The target is Beta-Ig-H3/fasciclin from Nitzschia inconspicua, with the sequence: MRFFNTVASSFFVATIFLVSSLPAYAQSVFDVISNDPQLTILRTYLATTPGLTNRLRSSTDITIFAPTNQAFANVANVDLSRGQIAQILRYHFVPSGEFLASDISDGLQLRSAFQSERLNFQVNSTGVFVNNFSQVVQPNMMASNGVIHKIGNTPALPRTILAALNR

The starting nanobody, numbered sequentially along its chain, is: QVQLVESGGGLVQAGGSLRLSCAASGFTGKVWRMEWYRQAPGKEREGVALIFPNGHGTRYADSVKGRFTISRDNAKNTVYLQMNSLKPEDTAVYYCNVRERFKGGKTRDYWGQGTQVTVSA

Here is the predicted structure of the unmutated complex.
């Protein structure tokens, strides 16, 4: 953007703020999630988490580990508050970079958007796992501003929620 | 110093074809996704086509699907846009955009100067 402003900084600046035509292919992480039929429960929770939703739309170089509808179904009997759900959603969001599956090596740790709590990765012949248990089932869903990895068996839970459930 | 050199624009009659090229050089990181954008006079810049590394992912604006094909030569860090069945509505300055990836999940975007495509009725 600045690259084109250097030659004609006042060029055509009639100050008319033309509505940006979002290209049909330039879907944000939020748009990709919103259009995926396996992620409808996640979309519902995001609708009530506007701070995170805005980051998924507009931040750059981001990664989200998106629990599928099946992953949420597998924890449906856990009595999670709305606040705990929001914490789980932020825990699945890595705001510091766009990490493709090939960037995830065994033993990697990445800071989440939930209090910078770490996600710990294991990679072996059976797959890519978060915290030894939550499995990536569909990696590398590319968006304009980042990448999405689907989690198929269960969401990852931050330590505070794990502690609360084990008490 | 990263350089992007666009070529292949020009004047063509409706129904004709053009092939745009964008040669990219000077990267220290990995050359990642490559894109074509266009901007017609008085309009906002819009995305036209995108290609990810390894040739497994392309995306197109609805207005160009079936007529335009994006491709890349990774050895030359060059992206191409084959434009067939051109319409007067395709008249615009076409820009390439190249994203560089670095370790740690960071990226940087670079833009070309643009090449004019004019489609006469």
């Amino acid at each position: 953007m600045r690259f084109f402003n250097t030659v004609a900084s006042s060029f055509f600046v009639a100050t008319i703020f033309l509505v940006s035509s979002l290209p049909a292919y330039a879907q944000s992480v939020f748009d990709v999630i919103s259009n995926d039929p396996q992620l409808t429960i996640l979309r519902t929770y995001l609708a009530t988490t506007p701070g995170l939703t805005n980051r998924l739309r507009s931040s750059t170089d981001i990664t989200i580990f998106a629990p599928t509808n099946q992953a949420f179904a597998n924890v449906a009997n856990v009595d999670l508050s709305r606040g705990q759900i929001a914490q789980i959603l932020r825990y699945h969001f890595v705001p510091s970079g766009e990490f493709l599956a090939s960037d995830i090596s065994d033993g990697l740790q990445l800071r989440s958007a939930f209090q910078s709590e770490r996600l710990n990765f294991q990679v072996n012949s059976t797959g890519v796992f978060v915290n030894n248990f939550s499995q990536v089932v569909q990696p590398n869903m590319m968006a304009s501003n980042g990448v999405i990895h689907k989690i198929g068996n269960t969401p990852a839970l931050p330590r505070t929620i794990l502690a609360a459930l084990n008490r | 110093q990263v350089q992007l050199v666009e070529s292949g624009g020009g004047l063509v009659q409706a129904g004709g074809s053009l092939r745009l090229s964008c040669a990219a050089s000077g990267f220290t990181g990995k050359v990642w996704r490559m894109e074509w954008y266009r901007q017609a006079p008085g309009k906002e810049r819009e995305g036209v086509a995108l290609i990810f590394p390894n040739g497994h992912g392309t995306r197109y604006a609805d207005s160009v699907k079936g007529r335009f094909t994006i491709s890349r030569d990774n050895a030359k860090n060059t992206v191409y846009l084959q434009m067939n069945s051109l319409k007067p509505e395709d008249t615009a300055v076409y820009y390439c955009n190249v994203r560089e990836r670095f370790k740690g999940g960071k990226t940087r975007d670079y833009w070309g100067q643009g090449t004019q495509v004019t489609v006469s009725a």

All structures here are models, and every effect on binding comes from computation rather than experiment.

Round 1 introduces D109S in CDR3, and predicted binding is much stronger. Neither side chain holds a steady contact with the target, so the effect appears indirect. Binder R33 gains a salt bridge to target E98 and a hydrogen bond to the backbone of target G146, and binder F52 reaches target A143. Binder W32 and R59 lose contacts with target M142, and binder R99 loses its bond to target S144. Removing a negative charge may suit this acidic surface. The variant becomes the parent sequence.

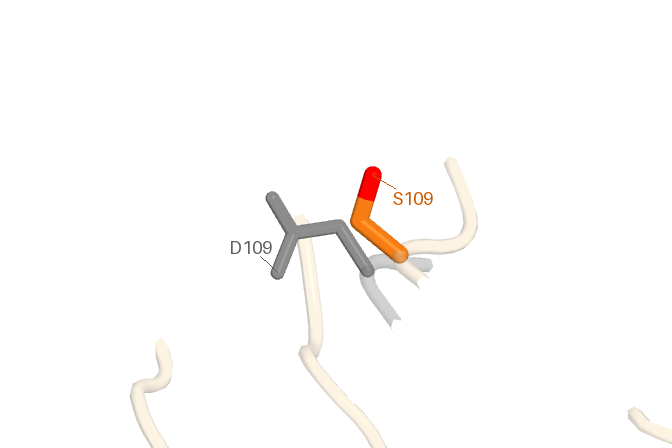
D109S, with no target residue near enough to draw; close-ups show old side chains in gray, new ones in orange and target residues in blue. Dashes in these pictures mark polar contacts in a single prediction; only those that persist from model to model count as bonds in the text.

Round 2 makes R108E in CDR3, and the predicted effect is neutral. Neither residue engages the target steadily, although binder R59 gains contact with target Y25. Charge reversal is tolerated here, which argues against net charge alone explaining round 1. The parent sequence is unchanged.

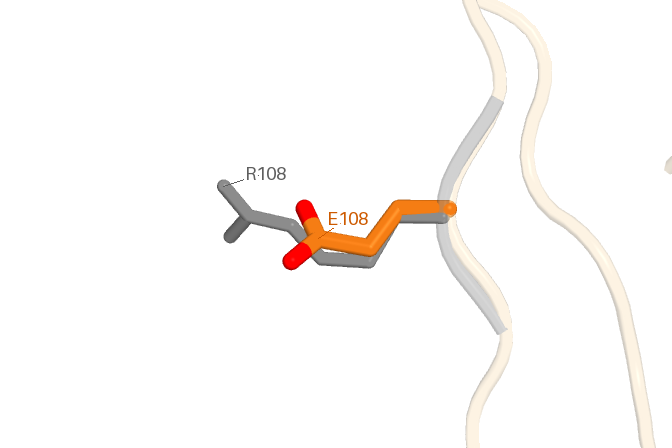
R108E, with the old binder laid onto the new pose and no target residue near enough to draw.

In round 3, L50S in CDR2 and T107I in CDR3 give a design predicted to bind far worse. No reliable complex is modelled. In the parent sequence, L50 rests against target Y25, while T107 hydrogen-bonds to target D61 through both backbone and side chain. Serine offers the aromatic ring little nonpolar surface, and isoleucine has no hydroxyl for the carboxylate. Either loss could be responsible, and both mutations are dropped.

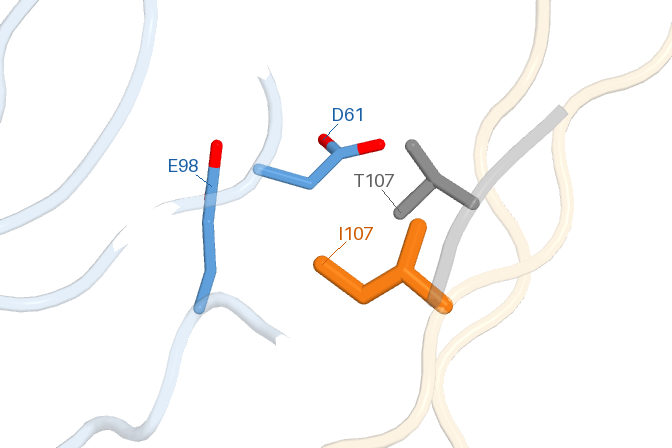
T107I beside target D61 and E98.

Round 4 pairs G105N with K106M in CDR3, and the variant is expected to be a much weaker binder. Its placement on the target is uncertain. G105 had formed a backbone-to-backbone hydrogen bond with target E98, and K106 had lain against target D61. Asparagine may hinder a loop shape that glycine allows, while methionine removes a positive charge beside an acid. Neither is kept.

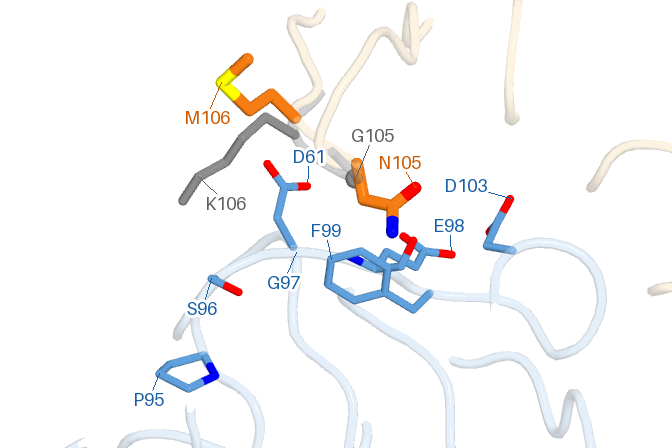
G105N and K106M laid onto the earlier pose, with target D61, S96 and E98 among the residues drawn.

Round 5 tests L50W alone, with a strongly negative predicted effect. Leucine fits against target Y25, whereas tryptophan only grazes Y25 and A26. The binder shifts, and its R59 regains a hydrogen bond to the backbone of target M142. The indole is probably too bulky for this site, and leucine stays.

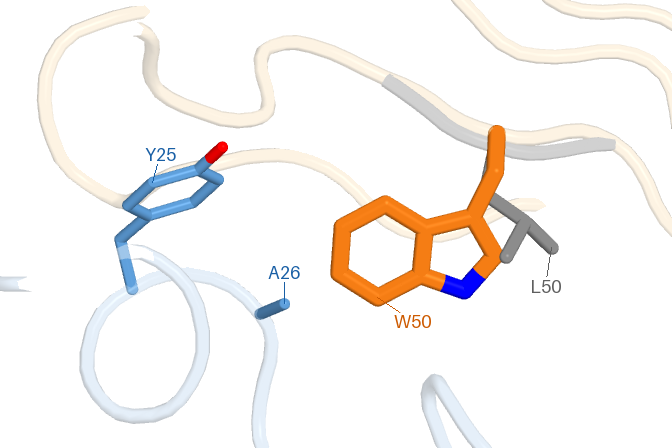
L50W near target Y25 and A26, with the old binder laid onto the new pose.

With F52Q in CDR2 and T107S in round 6, predicted binding is much weaker. F52 covers target M142 and A143, but glutamine reaches only M142. Serine keeps both hydrogen bonds to target D61 but loses threonine's packing. Binder W32 also loses a bond to target E98, and binder R33 loses bonds to the backbone of target A143 and G146. New contacts from binder R59 to target Y25 and binder R99 to target D61 do not compensate. Reduced nonpolar contact at either mutated position may be the cause, and the pair is rejected.

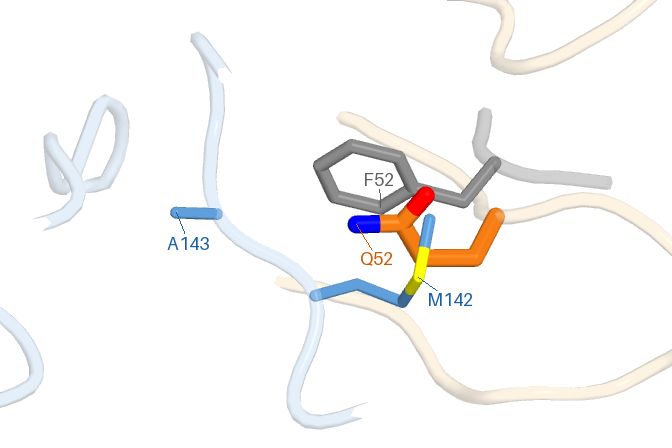
F52Q beside target M142 and A143.

Round 7 combines R101M and T107V in CDR3, and the design is predicted to bind far worse. It finds no dependable binding position. R101 had made a salt bridge with target D103 and a hydrogen bond to the backbone of target E98. Methionine cannot supply that charge, and valine copies threonine's shape without its hydroxyl for target D61. Two polar anchors are thus removed together, and the parent sequence stands.

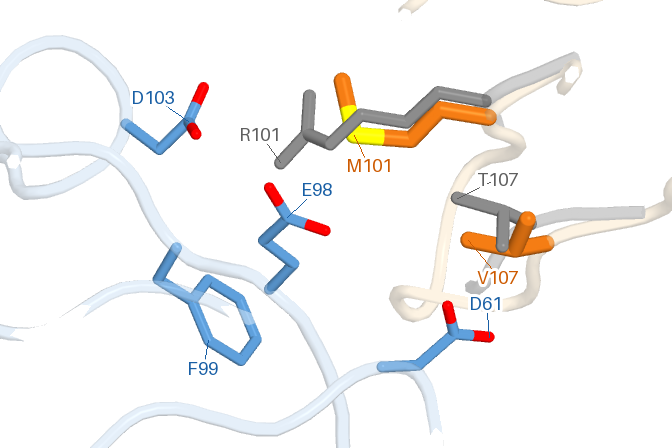
R101M and T107V laid onto the earlier pose, with target D61, E98, F99 and D103.

For F52I and T107H in round 8, the predicted effect is strongly negative. The modelled complex is again unreliable. Isoleucine is hydrophobic but lacks the flat ring that spans target M142 and A143. Histidine can form hydrogen bonds, but may be too large to meet target D61 as threonine does. Their shares cannot be separated, and both are discarded.

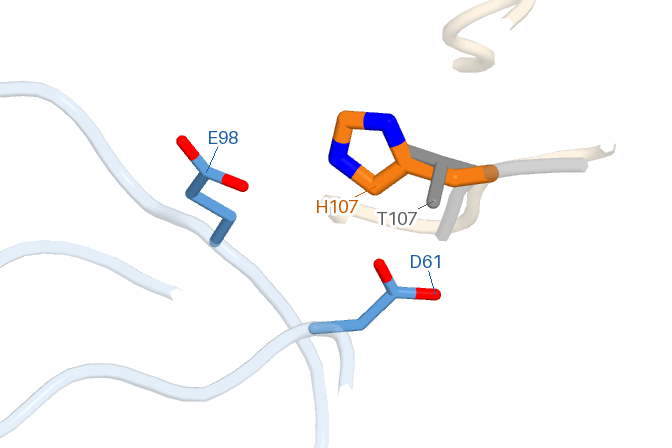
T107H laid onto the earlier pose, beside target D61 and E98.

Round 9 introduces K30E in CDR1 along with K106E, and predicted binding is much weaker. No convincing arrangement of the two proteins emerges. K30 had no steady target contact, whereas K106 lay against target D61. Repulsion between E106 and that aspartate is the likelier explanation, though the round does not isolate it. The variant is set aside.

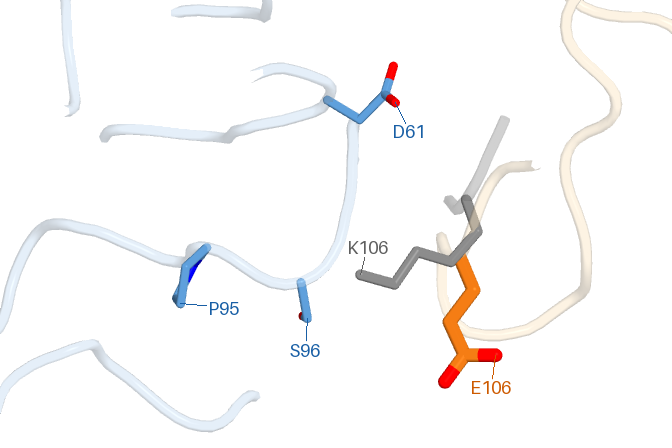
K106E near target D61, P95 and S96.

In round 10, V48M in the framework and G104F in CDR3 yield what is expected to be a stronger binder. V48 had no steady contact, and methionine just brushes target Y25. F104, like the glycine before it, lies only loosely near target S96, G97 and F99. Binder A61 gains contact with target Y25, while binder H56 loses contact with target N140. Added nonpolar surface may help, but these faint contacts do not clearly explain the gain. Both mutations enter the parent sequence.

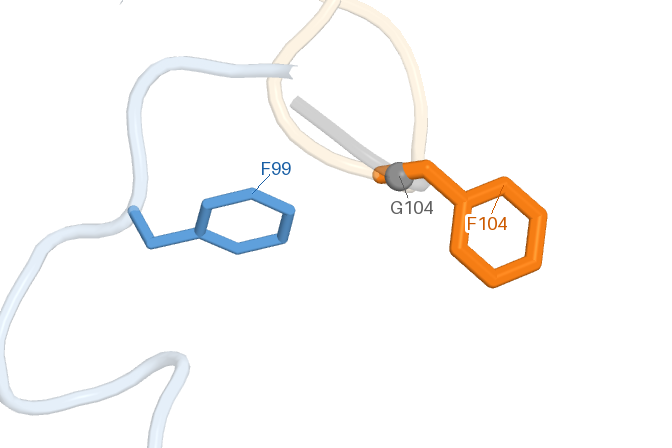
G104F beside target F99.

Round 11 makes L50N and R101K, and the variant is predicted to bind far worse. It cannot be placed with confidence. In the current parent sequence, the backbone of L50 hydrogen-bonds to target Y25, and R101 bonds to target E98 and D103. Asparagine brings a polar group to an aromatic neighbor, while lysine keeps the charge but has fewer hydrogen-bond donors than arginine. Either could loosen the interface, and neither is retained.

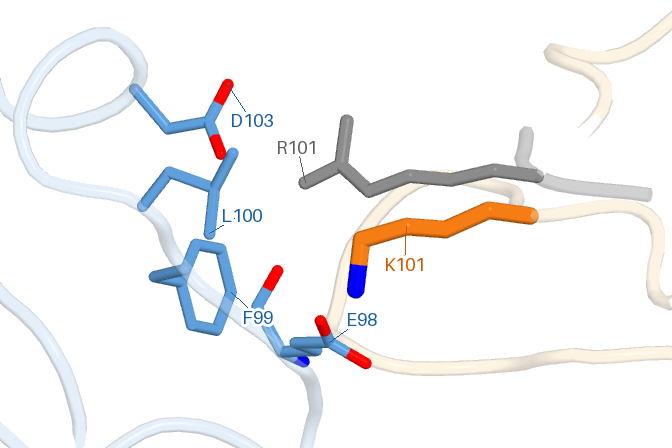
R101K laid onto the earlier pose, with target E98, F99, L100 and D103.

Round 12 combines K30E with N54L in CDR2, and the predicted effect is positive. Position 30 still has no steady contact, and position 54 remains only marginally in touch with target L100. Elsewhere, binder F104 settles against target F99 and D103, and binder H56 recovers target N140, although binder R101 loses its bond to the backbone of target E98. Leucine may suit the nonpolar L100 better, but neither mutation can be credited alone. Tolerance of K30E here points further to K106E as the problem in round 9. This variant is the new parent sequence.

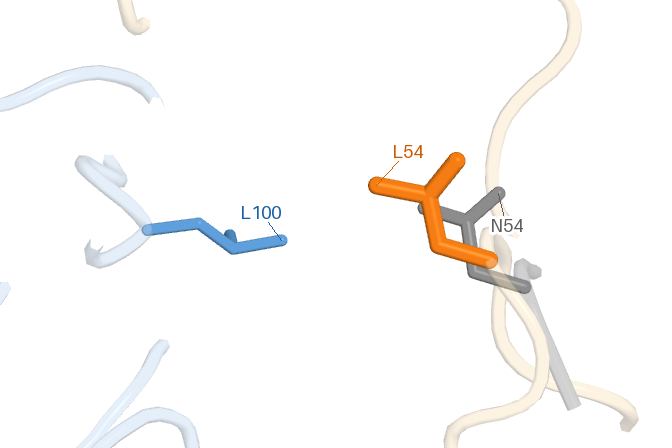
N54L beside target L100.

With L50V alone in round 13, predicted binding is weaker. Leucine contacts both target Y25 and A26, while the shorter valine reaches only Y25. Binder R33, F52 and A61 lose packing with target S144, A143 and Y25, respectively, although binder R59 gains contacts with target A24 and M142. Together with L50W, this suggests a site that selects for size as well as hydrophobicity. Leucine is retained.

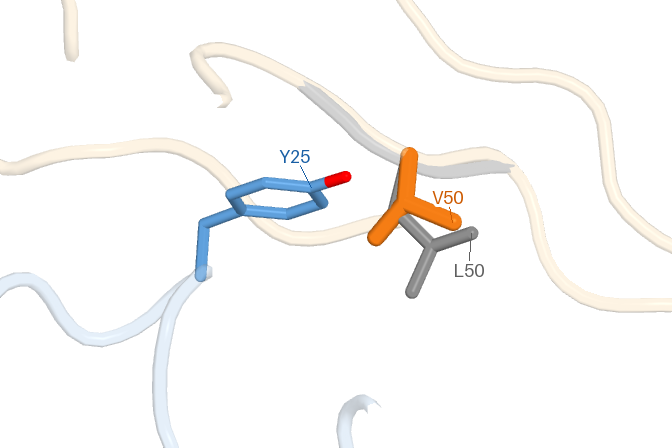
L50V beside target Y25, with the old binder laid onto the new pose.

Round 14 pairs R101K with K106G, giving what is expected to be a much weaker binder. K101 preserves the salt bridge to target D103 and lies against target E98. Glycine, however, loses the hydrogen bond from K106 to the backbone of target S96 and only skims target D61 and G97. Binder F104 and H56 also lose the packing gained in round 12. Keeping the salt bridge is evidently not enough, though either mutation could unsettle the loop. Both are dropped.

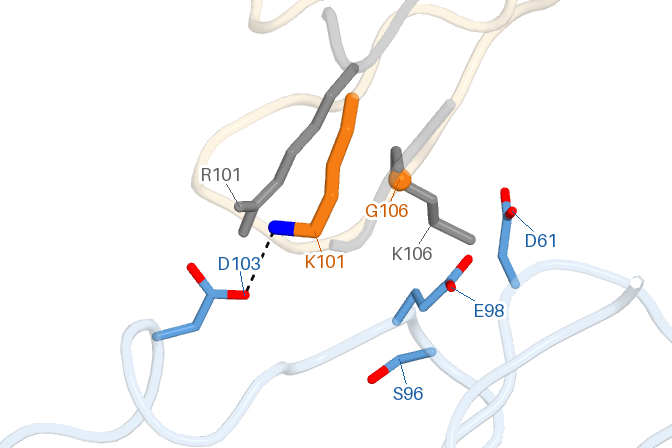
R101K and K106G with target D61, S96, E98 and D103.

In round 15, A49W in the framework and G105E have a strongly negative predicted effect. Position 49 stays at the fringe of target Y25 despite its added bulk. E105 loses glycine's backbone bond to target E98, and the binder shifts. Binder W32 and R101 gain contacts with target E98, and binder K103 with target D103, but binder R33, F104 and K106 lose contacts with target S144, D103 and S96, respectively. A side chain at 105 may distort the loop, or tryptophan may crowd the framework. The parent sequence remains.

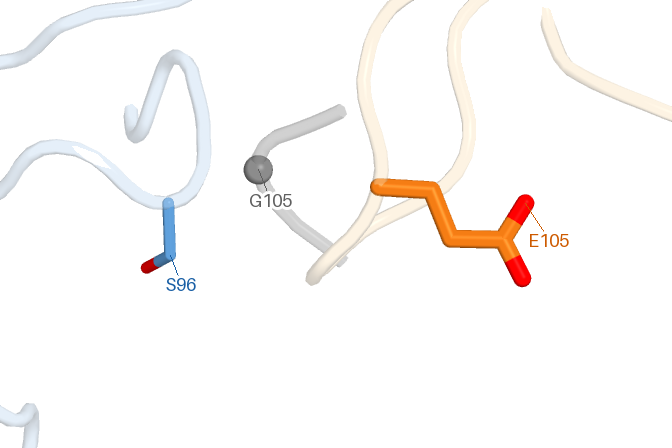
G105E near target S96, with the old binder laid onto the new pose.

Round 16 introduces R101Y and G105H, and the design is predicted to bind far worse. No trustworthy complex results. Tyrosine cannot form the salt bridge to target D103, and histidine adds bulk where glycine's backbone meets target E98. Both mutations are rejected.

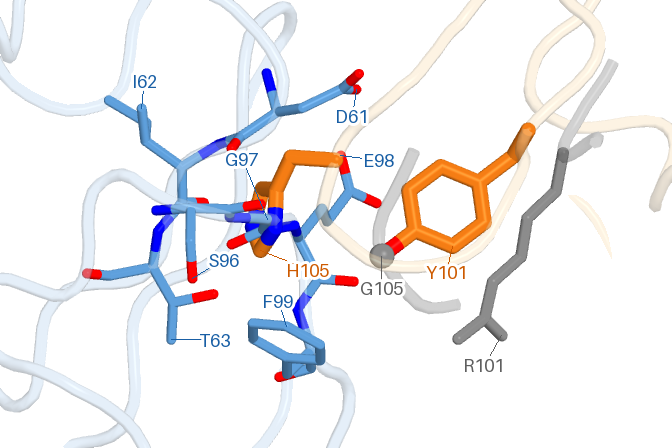
G105H and R101Y laid onto the earlier pose, with target D61, G97 and E98 among the residues drawn.

The best design is that of round 12, carrying K30E, V48M, N54L, G104F and D109S. It has a confidently modelled interface and is predicted to bind far better than the start. Its sequence is: QVQLVESGGGLVQAGGSLRLSCAASGFTGEVWRMEWYRQAPGKEREGMALIFPLGHGTRYADSVKGRFTISRDNAKNTVYLQMNSLKPEDTAVYYCNVRERFKFGKTRSYWGQGTQVTVSA

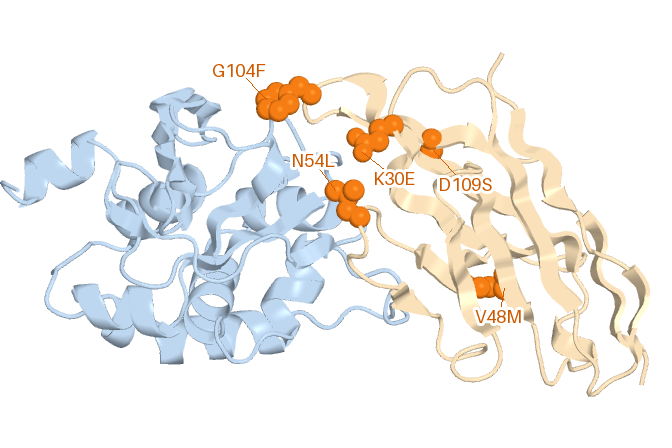
The final complex, with the target in pale blue, the binder in pale orange and side chains that differ from the start as orange spheres.

The predictions favor a binder that combines fitted nonpolar contacts with polar anchors. Target Y25 and A26 prefer leucine at binder position 50, supported by binder E35, R59 and A61 around Y25. Target M142 and A143 are matched by the ring of binder F52, with binder P53 and H56 also covering M142. Target E98 pairs with binder W32 and R33, and that arginine also bonds to the backbone of target A143, S144 and G146. In CDR3, the favored residues are arginine at 101 for target D103, glycine at 105 for the backbone of target E98, lysine at 106 for the backbone of target S96, and threonine at 107 for target D61. Phenylalanine at 104 adds cover over target F99.

The predictions disfavor a larger or smaller residue at 50. They also argue against replacing F52, R101, G105, K106 or T107, including with an acid at 105 or 106, although these positions change only in paired mutations. The predicted gains all come from positions with little or no initial target contact, and the largest, D109S, appears to act by rearranging the contacts of other residues.